# Shaping a minibinder against probable N-acetyltransferase 14

The surface that the binder covered on probable N-acetyltransferase 14 was a patchwork of helices, strands and loops, offering hydrophobic side chains, charged groups and exposed backbone.

Target sequence: MPLREIDYGTKDYQQMLDLRYQVLRKPLGLEFTSEELDRGKKDILLGCFDDDELQGCCMLTDKGNGVAKLRQMAVRNGLQGTGIGRMLMIFAETVARDKGFKKLIMHARKSAVGFYEKLGYKIEGDEFLELTIPHYVMEKDL

Starting binder, 67 residues long: MEELKKRFKKALEKIIEMVPPDDKPLKELMKRILEREMKKLGDNKEEIIAKMNWLAAVFFNLMFYPS

Structure prediction before any mutation:
């Protein structure tokens, strides 16, 4: 099964931590904090697998008021990653809808706004920097 | 070995050039990461290829996927 929820503390979860570290933290000279790791117990963890090898992941955090935030997306392969990223976005929307969320938000890279607009997301508010990278809040009603 | 490193540097620079011209902070971040990682390269071909594949994945994630 290529798309599934990941249970905290499992082998799948360890692969998710490794991928997130390699792609999101290590390049910036950052480490996970204990608070970030503890948050994984409460977040919805999603993965795309090929023969039990994690190819991409993301997570959903409950922001209250029926809003879920999609965060920490990491994809292993550069060129083929756009298909995996799209599948994860669709899966995240499905999971969020099934769990009763009414809106999905994310901090979208400025460089990718057009990609998310084609997926039905809209910009909310002004450009901001996160870890020195330009972003927009983007949102979609589920 | 130096030719292999030069080829990979050029490939990663092409990815950096995909960043829209008005997104200077992202371009500067990617350039800094590339410079740092090129300094760490040794002479093992397999390790060089692995690091370059890893950097390509890093760069695409920086351009496309939500934080």
């Amino acid at each position: 099964m290529p798309l599934r929820e990941i249970d905290y503390g499992t082998k799948d979860y360890q692969q998710m931590l490794d991928l997130r570290y390699q792609v999101l933290r290590k390049p910036l000279g950052l480490e996970f904090t204990s608070e970030e790791l503890d948050r994984g117990k409460k977040d919805i963890l999603l993965g795309c697998f090929d023969d039990d090898e994690l190819q991409g992941c993301c997570m959903l955090t409950d922001k209250g008021n029926g809003v879920a935030k999609l965060r920490q997306m990491a994809v292993r392969n550069g060129l083929q990653g756009t298909g995996i990223g799209r599948m994860l976005m669709i899966f995240a929307e499905t999971v969020a809808r099934d769990k009763g969320f009414k809106k999905l938000i994310m901090h979208a890279r400025k460089s990718a706004v057009g990609f998310y607009e084609k997926l039905g997301y809209k910009i909310e508010g002004d450009e901001f920097l996160e870890l020195t990278i330009p972003h927009y809040v983007m949102e979609k009603d589920l | 070995m130096e030719e292999l490193k030069k080829r990979f540097k050029k490939a990663l620079e092409k990815i950096i050039e995909m960043v829209p011209p008005d997104d200077k902070p992202l371009k500067e971040l990617m350039k800094r990461i590339l410079e740092r990682e090129m300094k760490k390269l040794g002479d093992n071909k397999e390790e060089i290829i692995a690091k370059m594949n890893w950097l390509a994945a890093v760069f695409f994630n920086l351009m496309f996927y939500p934080s």

All structures, and all gains, losses and ties in binding, were computed rather than measured. Each step made substitutions in the incumbent, the best design up to that point. Target residues are identified as such, and all others belong to the binder.

## 1. F60T and Y65L

F60, in helix 3, rested on target G78. Y65, in the tail, touched target M73, V75 and G85 and hydrogen-bonded to target G81, T82 and R109. Predicted binding after these substitutions was on par with that of the starting design, which stayed.

T60 hydrogen-bonded to the backbone of target G78 and L79, while L65 kept hydrophobic contacts but lost the tyrosine's bonds. A gain may have offset a loss.

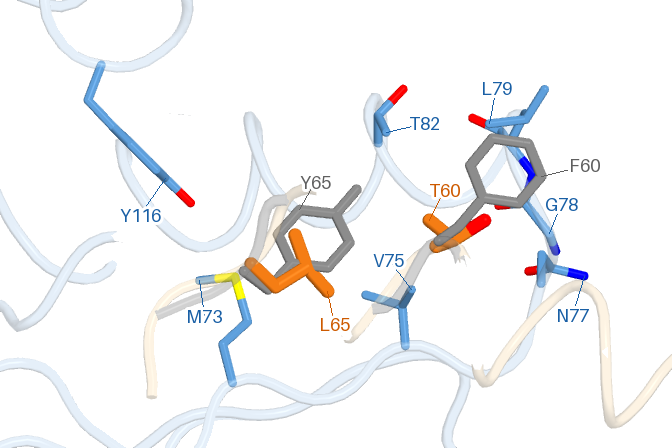
Y65L and F60T near target M73, V75, G78 and L79, with old side chains gray, new ones orange and target residues blue. Only one of the repeated predictions is pictured each time, with dashes for its possible hydrogen bonds; only those that persist from model to model count as bonds in the text.

## 2. D22N and A56S

Loop residue D22 formed a salt bridge with target K110, while A56, in helix 3, had no lasting target contact. The pair produced tighter predicted binding and was carried forward.

N22 bonded to target K110 through its own backbone, and neighboring D23 gained contacts with target K110 and S111. S56 stayed out of the interface. Removing a charge may have let the loop settle, though neither substitution was tested alone.

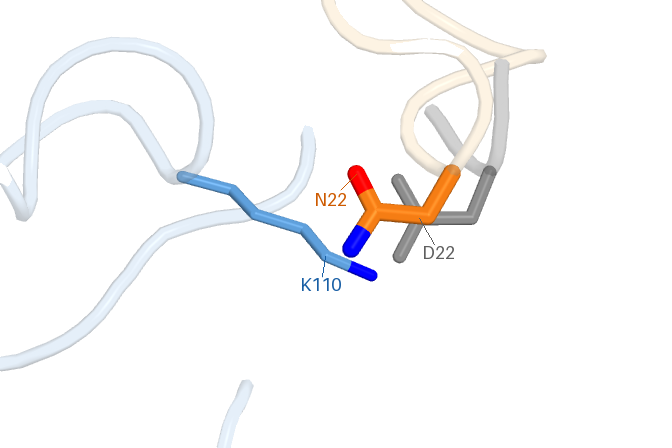
D22N beside target K110.

## 3. N22D and F64V

This step examined N22, whose backbone bonded to target K110, and F64 in helix 3, whose backbone bonded to target Y116. Computed binding was diminished, and the incumbent remained.

D22 restored the salt bridge, but D23 lost its new contacts. V64 kept the backbone bond and touched target F115. The salt bridge may have been worth less than the loop arrangement it replaced, although the smaller valine could also have been responsible.

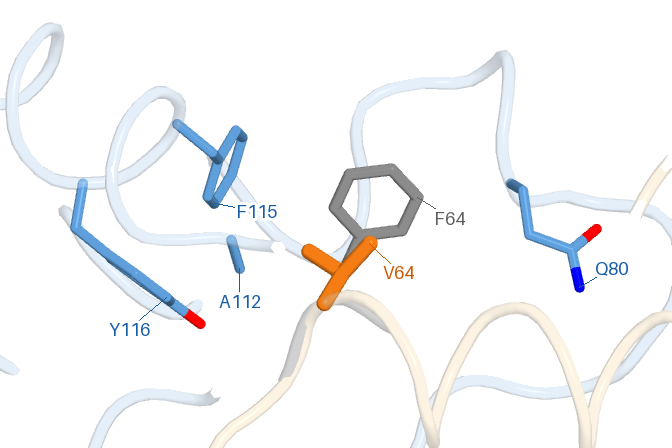
F64V with target A112, F115 and Y116.

## 4. L26V and F64T

L26, in helix 2, grazed target S111 and I133, and F64 bonded to target Y116. Modelled binding after L26V and F64T was far worse than the incumbent's, so both were dropped.

V26 met target I133 and T64 met target F115, but the terminal S67 lost its bonds to target H107 and H135. Valine and threonine branch near the backbone and suit helices relatively poorly, which may have disturbed the tail's placement.

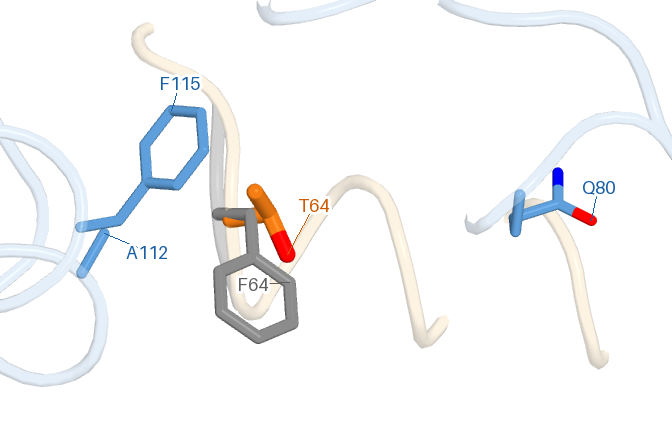
F64T with target Q80, A112 and F115.

## 5. N61Q and F64N

N61, in helix 3, fitted against target V23 and A74 and hydrogen-bonded to the backbone of target V75. F64 bonded to target Y116. The substitutions produced far weaker predicted binding and were discarded.

The variant could not be placed reliably, leaving its contacts unknown. Glutamine's extra carbon might have pushed the amide past its partner, and asparagine at 64 removed a hydrophobic ring.

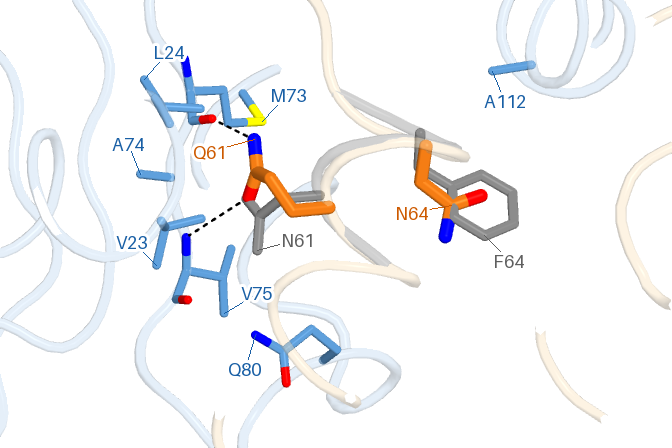
N61Q and F64N near target V23, A74, V75 and A112.

## 6. N61K and P66N

Here N61, with its bond to target V75, changed alongside tail residue P66, which touched target L70, M73 and M106. Predicted binding was greatly diminished, and the incumbent stood.

Again no trustworthy arrangement emerged. Lysine plausibly brought too much length and charge to a snug site, while losing proline may have loosened the tail.

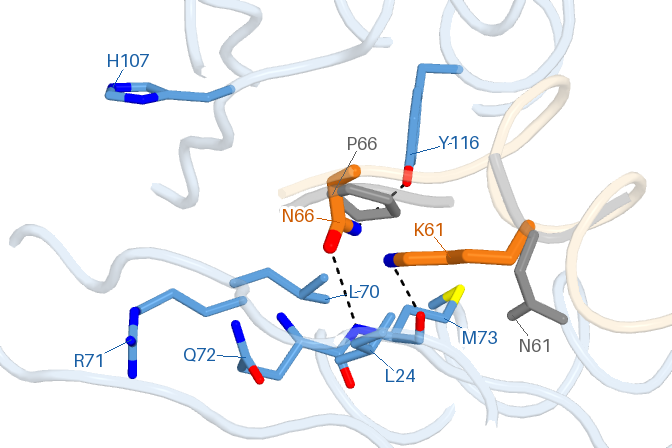
P66N and N61K near target L24, L70, Q72 and M73.

## 7. N22Y and N61R

N22 bonded to target K110, and N61 to the backbone of target V75. After these substitutions, binding was expected to be far worse than the incumbent's, and neither was kept.

Y22 leaned on target K110. R61 touched target V23 and L24, but lost the backbone bond and came close to target R109. Repulsion between the arginines probably added to the cost of that missing bond.

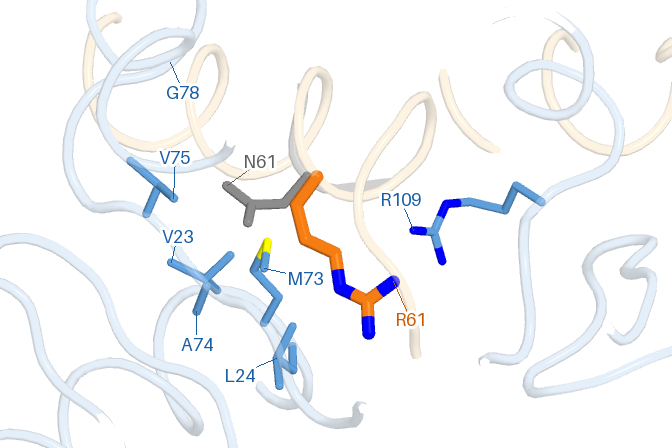
N61R with target V23, L24, V75 and R109.

## 8. N61F and F64T

N61 nestled against target V23 and A74, and F64 bonded to target Y116. This pair produced far weaker computed binding and was set aside.

The binding geometry was too uncertain to interpret. Phenylalanine's side chain cannot replace asparagine's hydrogen bond, a plausible cause, but F64T had also featured in the large loss at step 4.

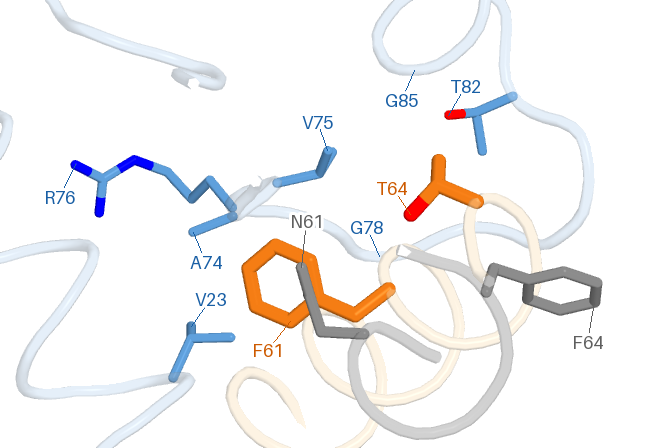
N61F and F64T, laid onto the earlier design's pose, near target V23, A74, V75 and T82.

## 9. L26G and L29G

This step examined helix 2, where L26 brushed target S111 and I133 and L29 lay against target L28 and I133. Modelled binding fell sharply, so the leucines stayed.

No dependable complex was obtained. Glycine offers no side chain for packing and destabilizes helices, so both the interface and the binder's fold may have suffered.

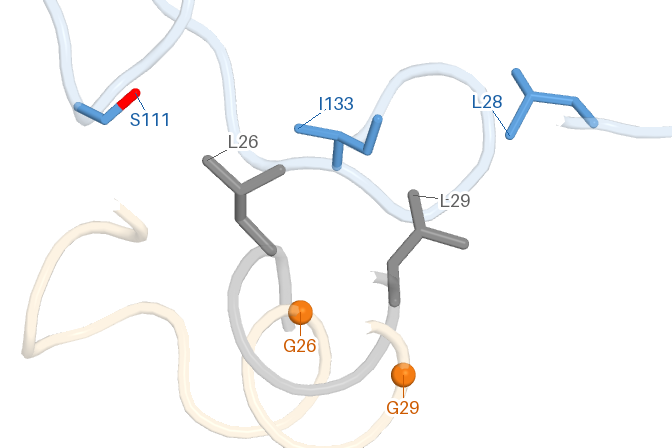
L29G and L26G, laid onto the earlier design's pose, with target L28, S111 and I133.

## 10. P25Q and S67T

P25, in helix 2, touched target P134, while S67 hydrogen-bonded to target Q72, H107, R109 and H135. Predicted binding afterward was about level with that of the incumbent, which was retained.

Q25 still touched target P134. T67 preserved serine's bonds and added packing against target E130 and H135. Keeping both backbone and hydroxyl interactions probably explained the tie.

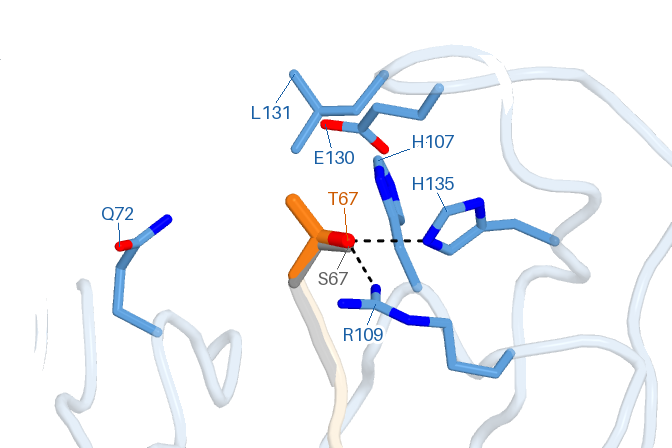
S67T with target Q72, H107, R109, E130 and H135.

## 11. R7E and F60H

R7, in helix 1, made no persistent target contact, and F60 lay on target G78 and L79. The substitutions produced tighter modelled binding, giving a new incumbent.

H60 touched target V75, G78, L79 and G81 and hydrogen-bonded to the backbone of target N77 and G78. I15 and M18 reached target L79, although the tail lost some bonds. Histidine's polar ring probably suited this exposed loop backbone, but E7, still out of contact, could have helped indirectly.

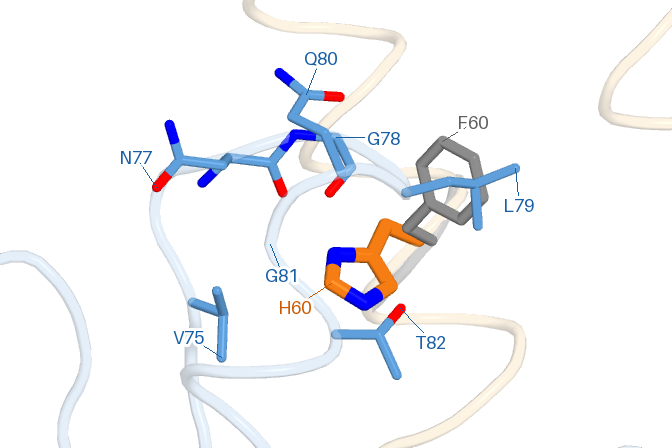
F60H with target V75, N77, G78, L79 and G81.

## 12. R36K and Y65F

Under examination were R36 in helix 2, bonded to the backbone of target P27, and Y65, now against target M73, V75, G85 and F115. Predicted binding was reduced, and both substitutions were dropped.

K36 kept the bond, while F65 exchanged target F115 for target G81. I15 and M18 left target L79, and H60 left target V75. These conservative changes may have shifted the binder on the target's loop.

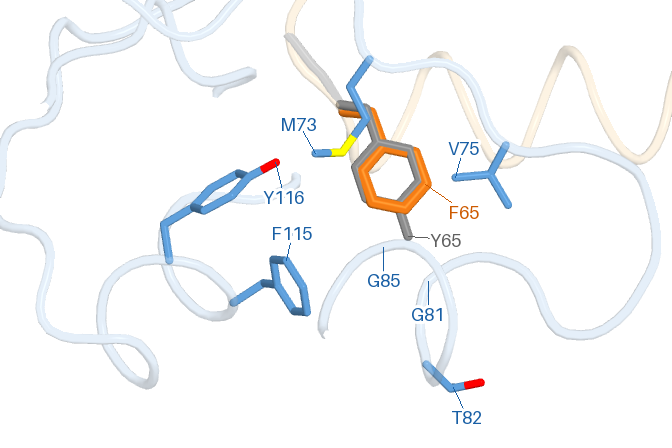
Y65F with target M73, V75, G81, G85 and F115.

## 13. P66A and S67G

P66 touched target L70, M73 and M106 and made backbone bonds with target Q72 and M73. S67 bonded to target Q72 and R109. Computed binding after the substitutions was far worse than that of the incumbent, which stayed.

A66 only skimmed target M73 and R109, and G67 retained just a backbone link to target Q72. A smaller, more flexible tail probably filled this site poorly.

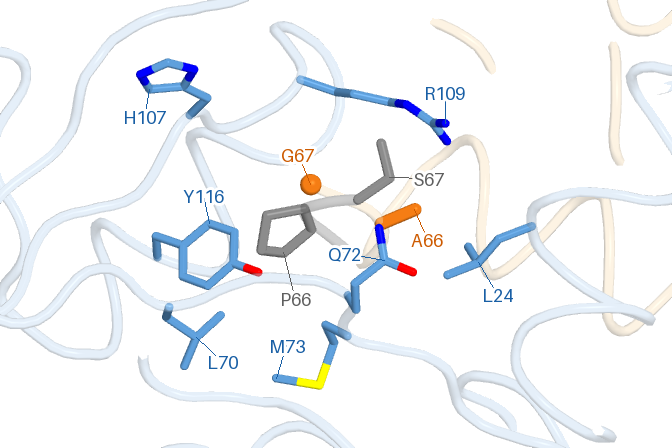
P66A and S67G with target L70, Q72, M73 and R109.

## 14. P20E and S67Q

Loop residue P20 rested on target S111, and S67 bonded to target Q72 and R109. The pair produced essentially unaltered predicted binding and was not adopted.

E20 made only faint contact with target S111. Q67 lost the bond to target R109, but reached target L24 and kept its backbone bonds to target Q72. Those bonds may have mattered more than the side chain's identity.

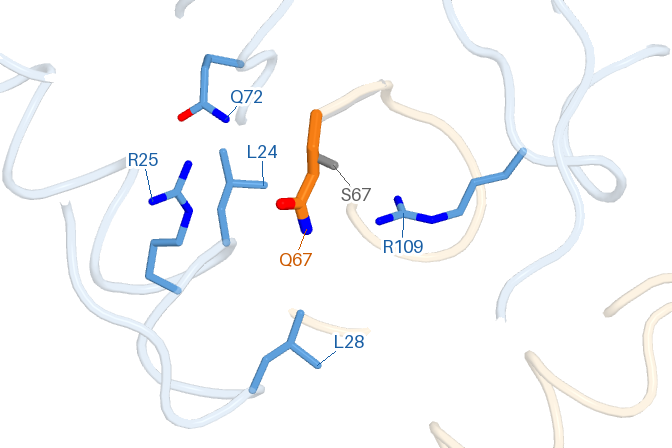
S67Q with target L24, Q72 and R109.

## 15. F64Y and P66H

This step examined F64, by now against target L79 and F115, and P66, against target L70, M73 and M106. Modelled binding was diminished, leaving the incumbent in place.

H66 gained hydrogen bonds to target R71 and Y116 but lost proline's backbone pairing with target Q72 and M73. Y64 only grazed the target. The new bonds apparently could not compensate for the lost fit.

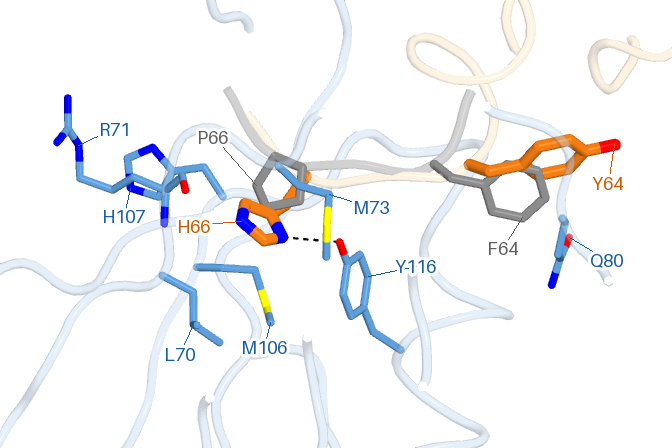
P66H and F64Y with target L70, R71, M73, M106 and Y116.

## 16. A11R and M52Y

Neither A11, in helix 1, nor M52, in helix 3, touched the target consistently. Predicted binding after these substitutions was better than the incumbent's, and both were carried forward.

R11 and Y52 also lacked stable target contacts, but H60 and F64 now reached target T82. A subtle repositioning of the helices was possible, though the contacts did not reveal how the substitutions acted.

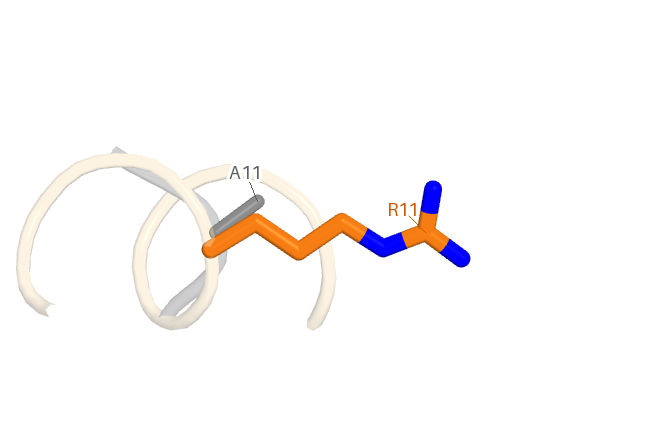
A11R, with no target residue close enough to be drawn.

## 17. N61W and F64V

N61 touched target V23, A74 and V75, bonding to the last, while F64 touched target L79, T82 and F115. The substitutions produced far weaker computed binding and were rejected.

W61 spread across target V23, L24, L28, R109 and L131 without the backbone bond, and V64 lost target L79 and T82. Bulk seemed a poor replacement for a well-placed amide, though the missing ring at 64 may have shared the blame.

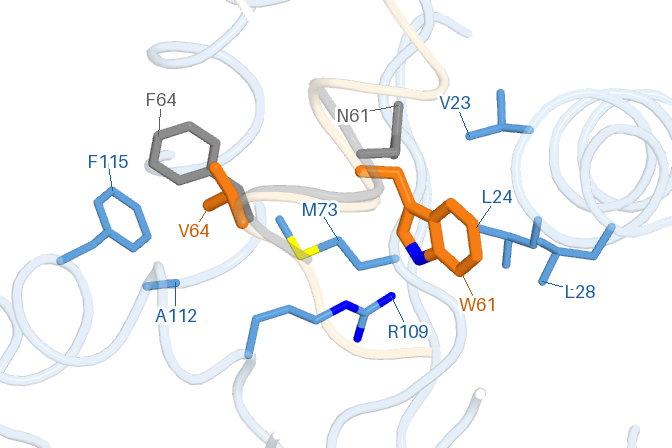
N61W and F64V with target V23, L24, L28, R109 and F115.

## 18. N22D and W54F

Here N22, bonded to target K110, changed together with W54 in helix 3, which hydrogen-bonded to target Q22 and lay against target K26 and P27. Predicted binding was diminished, and the incumbent held.

D22 regained its salt bridge, while F54 merely touched target Q22. Losing tryptophan's broad ring and hydrogen-bond donor was a likely cost, although N22D had also accompanied the loss at step 3.

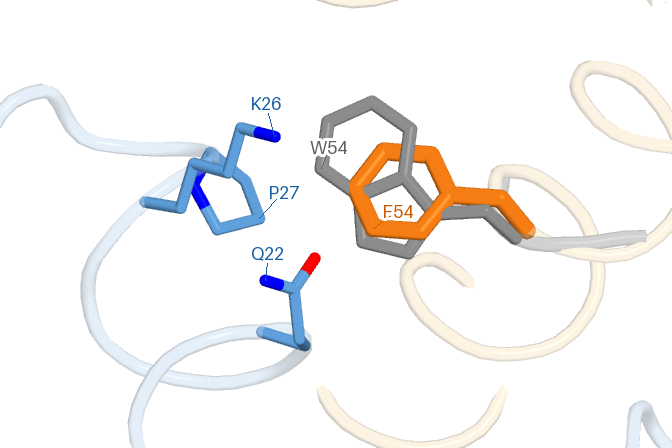
W54F with target Q22, K26 and P27.

## The resulting design and the target's preferences

The best design came from step 16 and carried R7E, A11R, D22N, M52Y, A56S and F60H. Its predicted binding was far better than the starting design's, and its interface was modelled with confidence.

Final sequence: MEELKKEFKKRLEKIIEMVPPNDKPLKELMKRILEREMKKLGDNKEEIIAKYNWLSAVFHNLMFYPS

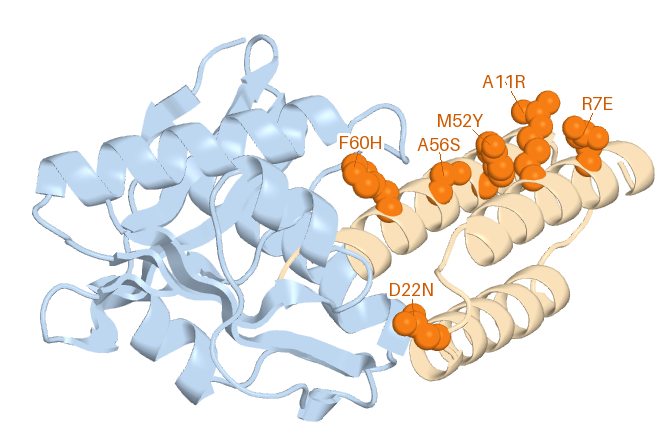
The whole final complex, with the target pale blue, the binder pale orange and side chains that differ from the start as orange spheres.

The predictions favored an interface carried by helix 3 and the tail, although paired substitutions left each position's role an inference. The clearest preference was a short amide at 61, reaching the backbone of target V75: every variant with a larger residue there fared far worse. Around it, they favored histidine at 60 for the target's loop backbone, phenylalanine at 64 for hydrophobic packing, proline at 66 for backbone pairing and, less firmly, tyrosine at 65. Position 67 accepted serine, threonine or glutamine.

Farther out, the predictions favored tryptophan at 54 against target Q22, K26 and P27, leucines at 26 and 29 against target I133, and neutral asparagine over aspartate at 22. Positions outside the interface, such as 11 and 52, also repaid exploration. The changes to avoid were bulk or positive charge at 61, smaller or more polar residues at 64, glycines in helix 2, and a trimmed, flexible tail.